Researcher: The target is a C1q domain-containing protein from Priestia, possibly just one domain of it.

Target sequence: MSHLNKHSKTSFNKRENVANCQKLKIENNAIVKVVAGTLSTIPANSTVRLPFTTFLFNTTKVNIAPNGGITIEEDGEYFITFSAIFPNASTGLTFSIFSPDFSGTALTGAGAANYSELVCLRRGDIVYVNVTTGGNGFPGAGTGILAGILTIVKVED

Starting minibinder: GIEEDLRELARMIGRRELADKIYRRIVEIAGKINTEVDDEEEALRDRKTLAKLYREYKEVKAEQ

Predicted starting complex, target first:
């Protein structure tokens, strides 16, 4: 068996392919997708923090901050998307999305809320969502039917 | 003259409309990631598309 390694020159090309695969493993903070947990009864005209609890994607391996916010691990430009579906479209719910340098209010209609915005974020910023109730409050609907989903996608360094 | 001013206004409107179309596409893909995509590798591919569209968006915006 020759160690002269005709495959050494061939493996030079194969190393380029392996290096490309490893680039995918280096993209931290690229995508966070998180789902809110069960939401209890909220009194009328009240504001509470939406309790994000479960990651669907977490390429950055970040933890949820104590109050349900998501900590940004790298400076960059991000596209933030929030959606919620709730069974009582007439409750007058308002969802507000915050970080240190921006705030936004989701467009709400017919049992759904949606938000999208391109923002600059810095390492250490926390992105969070508050829900505010109108005059009827939010009854909690037993199983916590509120399906709030927050995605934070890095689009540029 | 007036004709040159109107042509310049039309070019400015055209660039704004192109930027708006690109931004709407970005919103569509981000919304797909938010509501439809459950596979991390698909989401990473969609993120690459978002990043490409964002660079195009910035190029069009910078011309204004």
């Amino acid at each position: 068996m020759s160690h002269l390694n005709k495959h050494s020159k061939t493996s030079f090309n194969k190393r380029e392919n392996v290096a490309n695969c490893q680039k995918l493993k280096i993209e931290n903070n690229a995508i966070v997708k998180v789902v809110a947990g069960t939401l209890s009864t909220i009194p009328a005209n009240s504001t509470v923090r939406l309790p994000f609890t479960t990651f669907l994607f977490n390429t950055t391996k970040v933890n949820i901050a104590p109050n349900g916010g998501i900590t940004i691990e790298e400076d960059g430009e991000y596209f933030i998307t929030f959606s919620a579906i709730f069974p009582n479209a007439s409750t007058g719910l308002t969802f507000s999305i915050f970080s240190p340098d921006f705030s936004g209010t989701a467009l709400t209609g017919a049992g759904a809320a949606n938000y999208s915005e391109l923002v600059c974020l810095r390492r250490g910023d926390i992105v969070y969502v508050n829900v505010t109730t109108g005059g009827n409050g939010f009854p909690g609907a037993g199983t916590g039917i509120l399906a709030g989903i927050l995605t934070i996608v890095k689009v540029e360094d | 003259g007036i004709e040159e001013d109107l042509r310049e206004l039309a070019r400015m409107i055209g660039r704004r409309e192109l930027a708006d179309k690109i931004y709407r596409r970005i919103v569509e893909i981000a919304g797909k990631i938010n509501t439809e995509v459950d596979d991390e590798e698909e989401a990473l591919r969609d993120r690459k598309t978002l990043a490409k569209l964002y660079r195009e968006y910035k190029e069009v915006k910078a011309e204004q």

Modeller: All structures and binding changes here come from a computational model, not from measurement.

Researcher: The first round makes the replacement I33V in the binder. Is the prediction better, worse or a tie?

Modeller: Far worse. Ile33, in helix 2, hydrogen-bonds through its backbone to the target's Lys33, and with valine the binder cannot be placed reliably. Valine has the same backbone, so that contact doesn't explain the result. We keep the starting design.

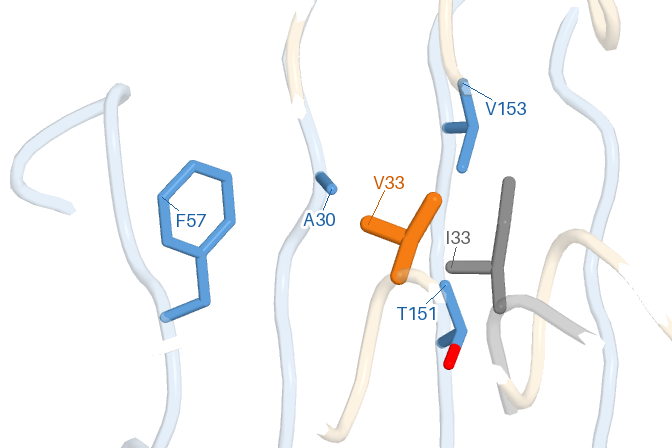
I33V near the target's Ala30, Phe57, Thr151 and Val153, with the old side chain gray, the new one orange and target residues blue. Only one of the repeated predictions is pictured each time, with dashes for its possible hydrogen bonds; the text counts only contacts that most of the models share.

Researcher: What is the predicted binding consequence of D38T?

Modeller: Enhanced binding. Aspartate or threonine, this loop residue only grazes the target's Phe57, so the effect may be indirect. The binder's Arg47 gains a hydrogen bond to the target's Glu156 backbone and a salt bridge with Asp157, and its Tyr57 meets Leu118, though Ala51, Tyr54 and Lys58 lose contacts. This becomes the running best.

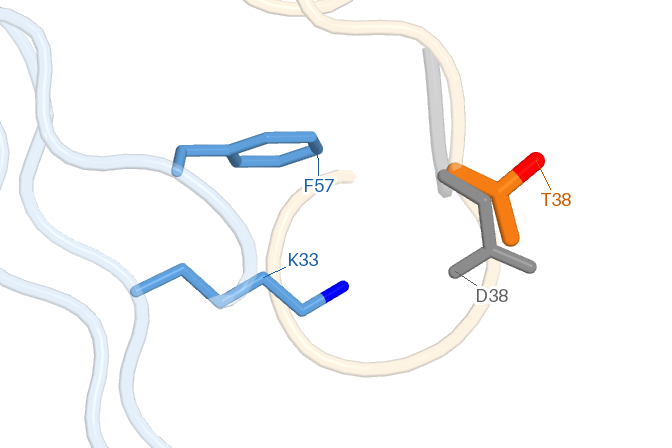
D38T with the target's Lys33 and Phe57.

Researcher: Would R45Y with Y57N make binding worse or better?

Modeller: Much worse, the model predicts. In helix 3, Arg45 has no lasting contact with the target, while Tyr57 rests against the target's Leu118. The variant has no dependable binding arrangement. Losing the ring may matter, but either replacement could be responsible, and neither is kept.

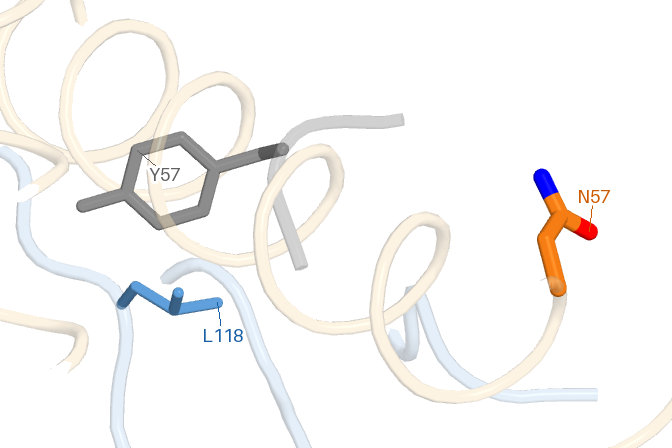
Y57N laid onto the earlier design's pose, beside the target's Leu118.

Researcher: Does R47F give a stronger or weaker binder?

Modeller: A far weaker one is predicted. Arg47, in helix 3, lies against the target's Ala30, Ile31 and Val153, hydrogen-bonds to the Lys154 and Glu156 backbones and pairs with Asp157. Phenylalanine touches Asn29, Ile31 and Val153 but cannot make those polar links, which seems a poor trade in this arrangement. Arginine stays.

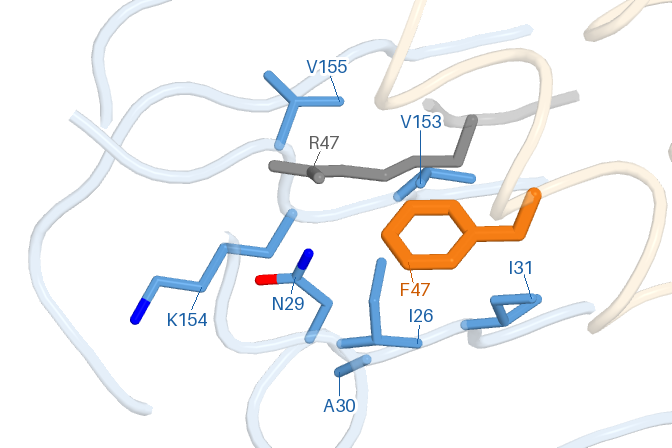
R47F among the target's Asn29, Ala30, Ile31, Val153 and Lys154.

Researcher: How would you tag A30W with R55P?

Modeller: Predicted to be much worse, so both are dropped. The binder's Ala30, in helix 2, sits against the target's Phe79, and its Arg55, in helix 3, forms a salt bridge with Asp157. The variant's placement is uncertain. Tryptophan could crowd the interface and proline could disrupt the helix, but this round cannot separate them.

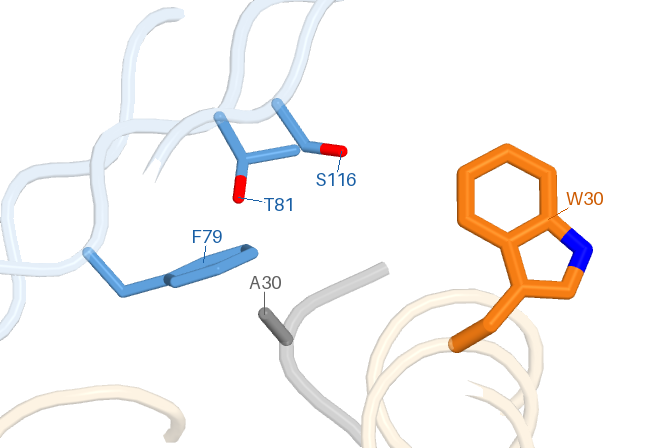
A30W laid onto the earlier design's pose, near the target's Phe79, Thr81 and Ser116.

Researcher: What does R55I alone do to binding?

Modeller: It sharply reduces predicted binding. Isoleucine cannot pair with the target's Asp157 as arginine does, and no credible complex emerges. A hydrophobic side chain may be ill suited to this acidic end of the target. Arg55 remains.

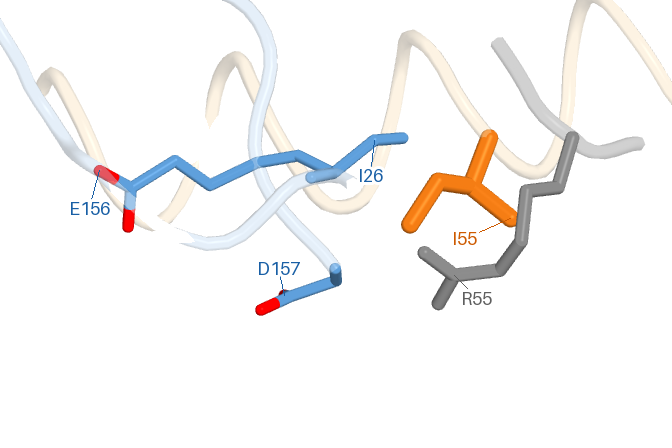
R55I near the target's Ile26, Glu156 and Asp157.

Researcher: Would A30G with T35R help or hurt?

Modeller: They are predicted to help. Both lie in helix 2. Glycine only brushes the target's Phe79, Thr81 and Thr151, giving up alanine's packing on Phe79. Thr35 hardly reaches Lys33 and Ser83, whereas the longer arginine lies against Ser83 and hydrogen-bonds to Asn114. The binder's Tyr23 loses Phe79, and its Arg47 loses the Glu156 bond. Arginine's reach may contribute, but the credit belongs to the pair, which joins the running best.

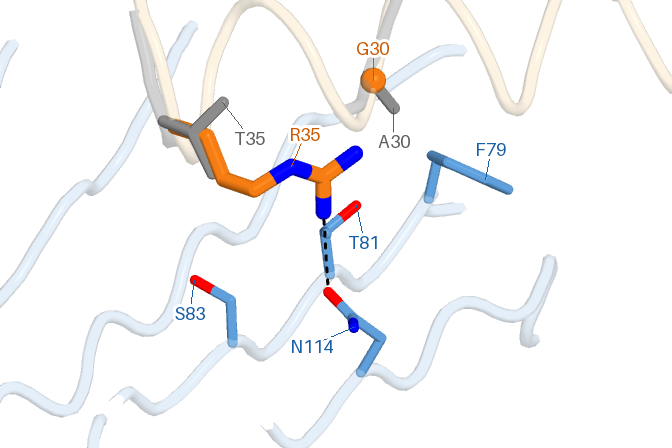
A30G and T35R with the target's Phe79, Thr81, Ser83 and Asn114.

Researcher: Is the binder stronger or weaker with R47Q?

Modeller: Neither; the prediction is comparable to before. Glutamine keeps arginine's contacts with the target's Ile31, Val153 and Lys154 backbone, and adds Asn29 and a hydrogen bond to the Ala30 backbone. The salt bridges from the binder's positions 47 and 55 to Asp157 disappear, while its Lys58 pairs with Glu156. The new contacts may compensate, and the Asp157 bridges alone evidently aren't decisive. The running best is unchanged.

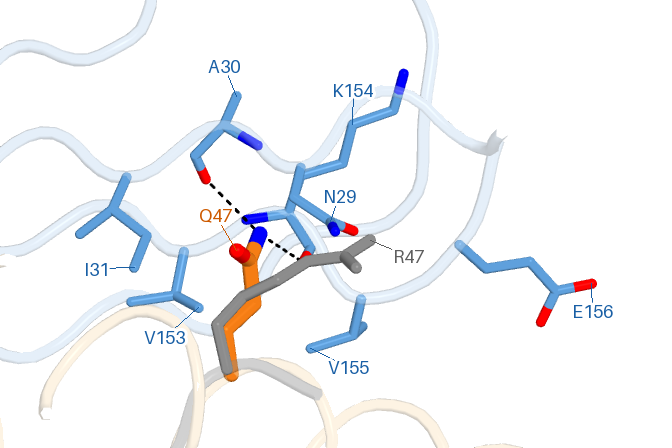
R47Q among the target's Asn29, Ala30, Ile31, Val153 and Lys154.

Researcher: Better, worse or a tie for V27N with A43E?

Modeller: Far worse in the prediction. Val27 in helix 2 touches the target's Phe79, and Ala43 in helix 3 touches its Phe57. With both replaced, the model finds no convincing fit. Polar groups against aromatic rings are a plausible cause, though I can't apportion the blame. Both are discarded.

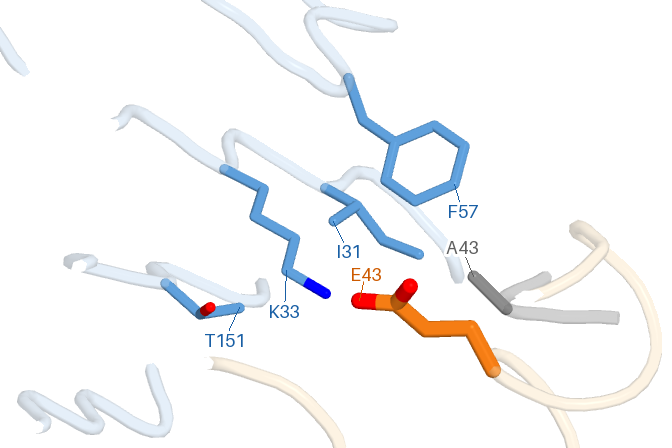
A43E near the target's Ile31, Lys33, Phe57 and Thr151.

Researcher: What follows for binding from V27L with G30V?

Modeller: Reduced binding is predicted. Val30 rests on the target's Phe79, which glycine only skims, but Leu27 gives up Phe79 and just grazes Ser116. Despite some gains elsewhere, the binder's Leu50 leaves the target's Val153 and Val155, and its Arg47 loses Asp157. The added bulk may shift how the helices sit. Neither carries forward.

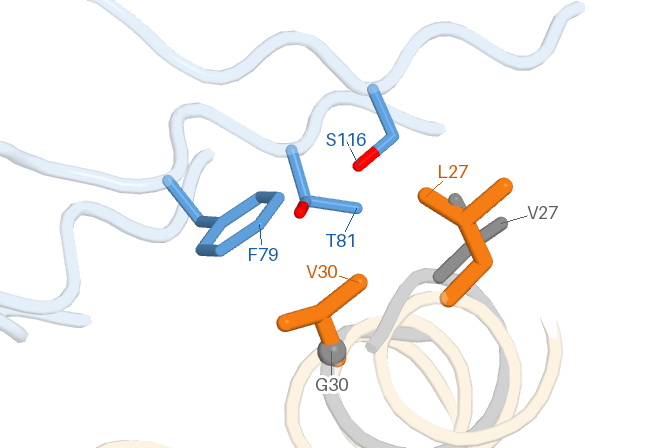
V27L and G30V with the target's Phe79, Thr81 and Ser116.

Researcher: Would I33R with D39V make it worse or better?

Modeller: Much worse, by prediction. The binder's Ile33 makes its backbone bond to the target's Lys33, and Asp39, in the loop, scarcely touches Phe57. The variant has no trustworthy placement, and these contacts don't say why. Since valine alone also fares badly at 33, isoleucine's shape may matter there. We keep neither.

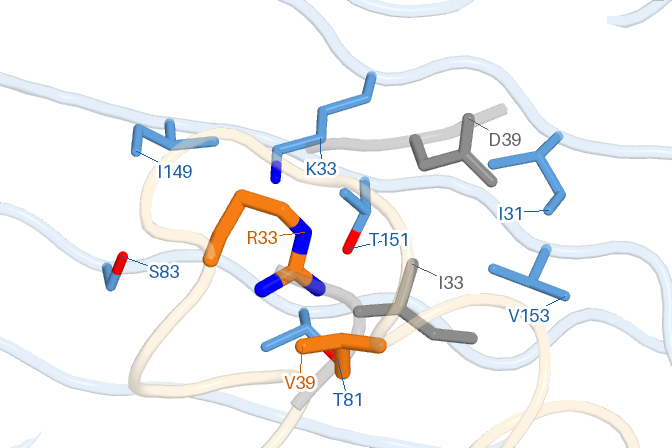
I33R and D39V laid onto the earlier design's pose, near the target's Ile31, Lys33, Thr81 and Thr151.

Researcher: And R47F again, now on the design carrying Gly30 and Arg35: stronger or weaker?

Modeller: Predicted stronger, and it becomes the running best. The binder shifts on the target. Arginine's contacts with Ile31, Lys154 and Asp157 give way to a ring lying across Phe79, Thr81, Thr151 and Val153, a largely nonpolar strand surface. The binder's Ile26 and Val27 leave Phe79, Val27 gains Asn114 and Tyr115, and Tyr23 hydrogen-bonds to the Ser116 backbone. Its Ile33 loses the bond to Lys33.

Only A30G and T35R distinguish this from the earlier attempt, so one or both apparently make the new arrangement accessible. Glycine may leave room for the ring, but that is an inference.

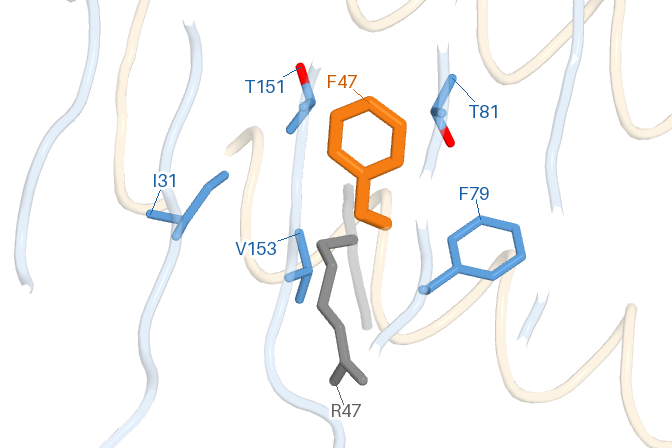
R47F, with the old binder laid onto the new pose, among the target's Ile31, Phe79, Thr81, Thr151 and Val153.

Researcher: Which tag does A43Y get?

Modeller: Far worse, as modelled. Tyrosine keeps alanine's contact with the target's Phe57 and adds Ile31, but the binder's Glu40 loses Ile31 and Thr59. The ring may displace its neighbour, suggesting there is little spare room here. Alanine stays.

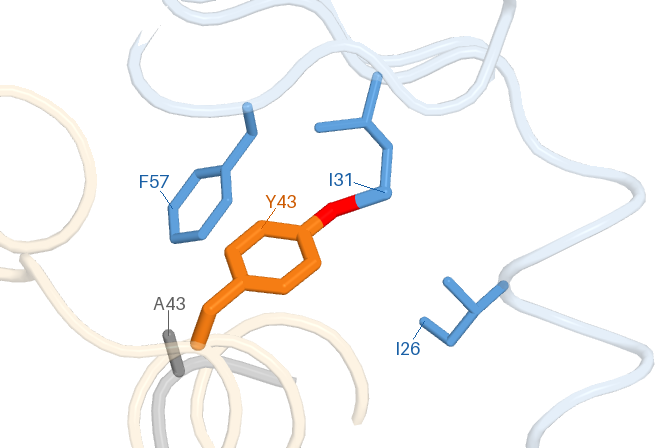
A43Y, with the old binder laid onto the new pose, near the target's Ile26, Ile31 and Phe57.

Researcher: Summarise the consequence of N34L.

Modeller: Greatly reduced binding is expected. Asn34, in helix 2, hydrogen-bonds to the target's Ser83, Thr151 and Ile149 backbone, while its own backbone bonds to Lys33. Leucine is similar in size but lacks the amide, and the model cannot settle on a complex. That polar network probably anchors the binder, so asparagine is retained.

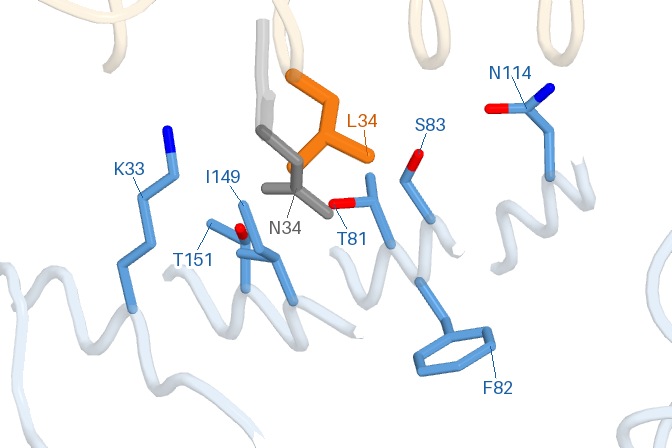
N34L among the target's Lys33, Thr81, Ser83, Ile149 and Thr151.

Researcher: Would R35M with L50M improve binding or worsen it?

Modeller: The prediction is far worse. Arg35 now lies against the target's Ile85, and methionine extends that to Ser83, Ala84 and Ile149. In helix 3, Met50 touches Phe79 just as leucine does. The binder's Asn34 and Ile33 gain contacts, but its Val27 loses Tyr115 and Ser116, and Arg55 loses Leu118. One part of the interface may tighten at another's expense, though the contacts don't clearly explain so large a drop. Both are dropped.

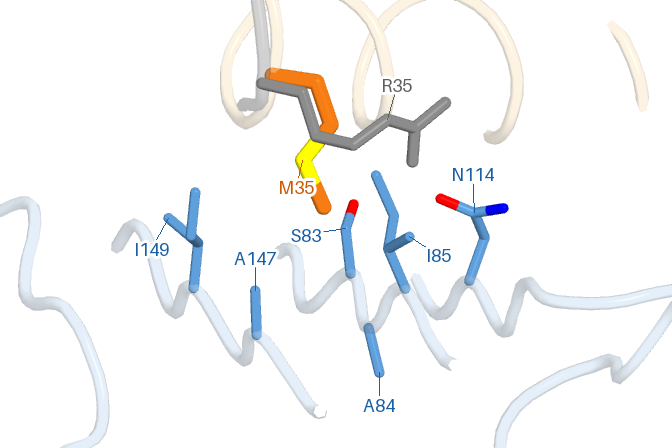
R35M with the target's Ser83, Ala84, Ile85 and Ile149.

Researcher: Stronger or weaker with F47M?

Modeller: Neither; the two are predicted to be comparable. Methionine covers the same target residues, Phe79, Thr81, Thr151 and Val153, and the binder's Leu44 and Lys48 also reach Val153. In this arrangement, hydrophobic bulk seems to count more than aromaticity. The running best keeps phenylalanine.

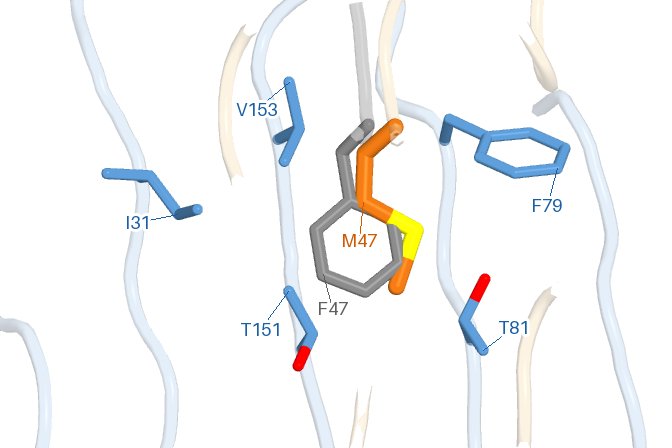
F47M among the target's Ile31, Phe79, Thr81, Thr151 and Val153.

Researcher: How does E40L rate?

Modeller: A predicted tie. Glu40, in helix 3, lies against the target's Ile31, Phe57 and Thr59, and leucine keeps Ile31 and Phe57. Glutamate probably contributes through its carbon chain more than its charge. It stays in place.

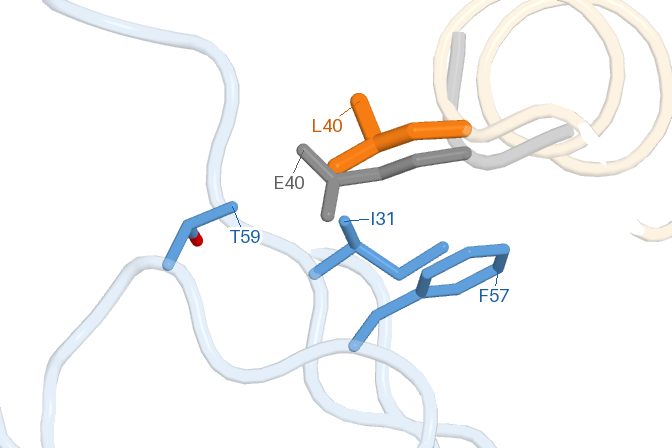
E40L with the target's Ile31, Phe57 and Thr59.

Researcher: What does Y23H mean for binding?

Modeller: Essentially unaltered binding is predicted. Tyr23, in helix 2, rests on the target's Leu107 and hydrogen-bonds to the Ser116 backbone, while the shorter histidine hardly reaches either. Those contacts therefore seem dispensable. The replacement isn't adopted.

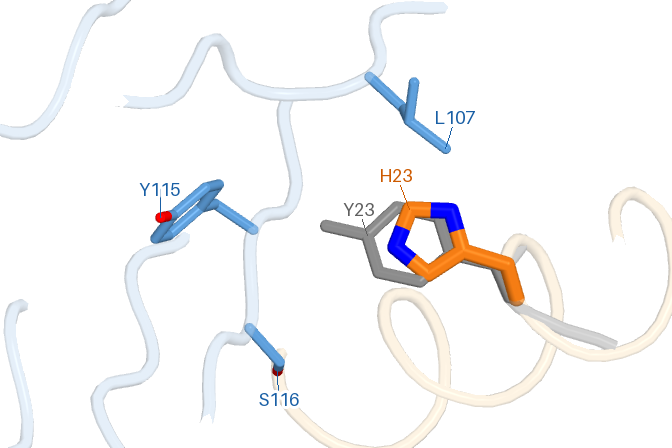
Y23H near the target's Leu107, Tyr115 and Ser116.

Researcher: Which design is best overall?

Modeller: The one carrying A30G, T35R, D38T and R47F. It is predicted to bind far better than the start, and its interface is modelled with confidence.

Final sequence: GIEEDLRELARMIGRRELADKIYRRIVEIGGKINREVTDEEEALRDFKTLAKLYREYKEVKAEQ

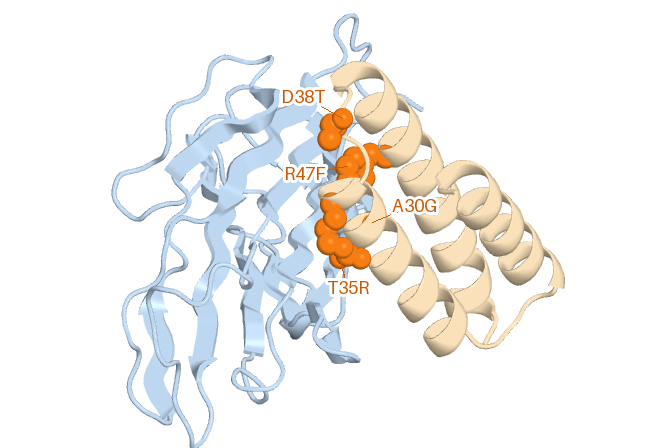
The whole final complex, with the target pale blue, the binder pale orange and side chains that differ from the start as orange spheres.

Researcher: So what does this target want from a binder?

Modeller: The predictions favor a polar anchor beside a hydrophobic patch. The binder's Asn34 supplies the anchor, bonding to the target's Ser83, Thr151 and Ile149. A large nonpolar side chain at 47, phenylalanine or methionine, covers the target's Phe79, Thr81, Thr151 and Val153, though phenylalanine is favored only once Gly30 and Arg35 are present. The binder's Leu50, Ala51 and Tyr54 also surround Phe79, and its Val27 lies against the target's Leu107 and Asn114 to Ser116.

They also favor isoleucine at 33, threonine at 38, a small alanine at 43 facing the target's Phe57, and arginine at 55, which ends up paired with the target's Glu77 and Asp157. Positions 23 and 40 tolerate the alternatives tried. They argue against leucine at 34, isoleucine at 55, valine at 33 and a bulky ring at 43. Larger residues at 30 look unfavorable too, although they appear only alongside other replacements.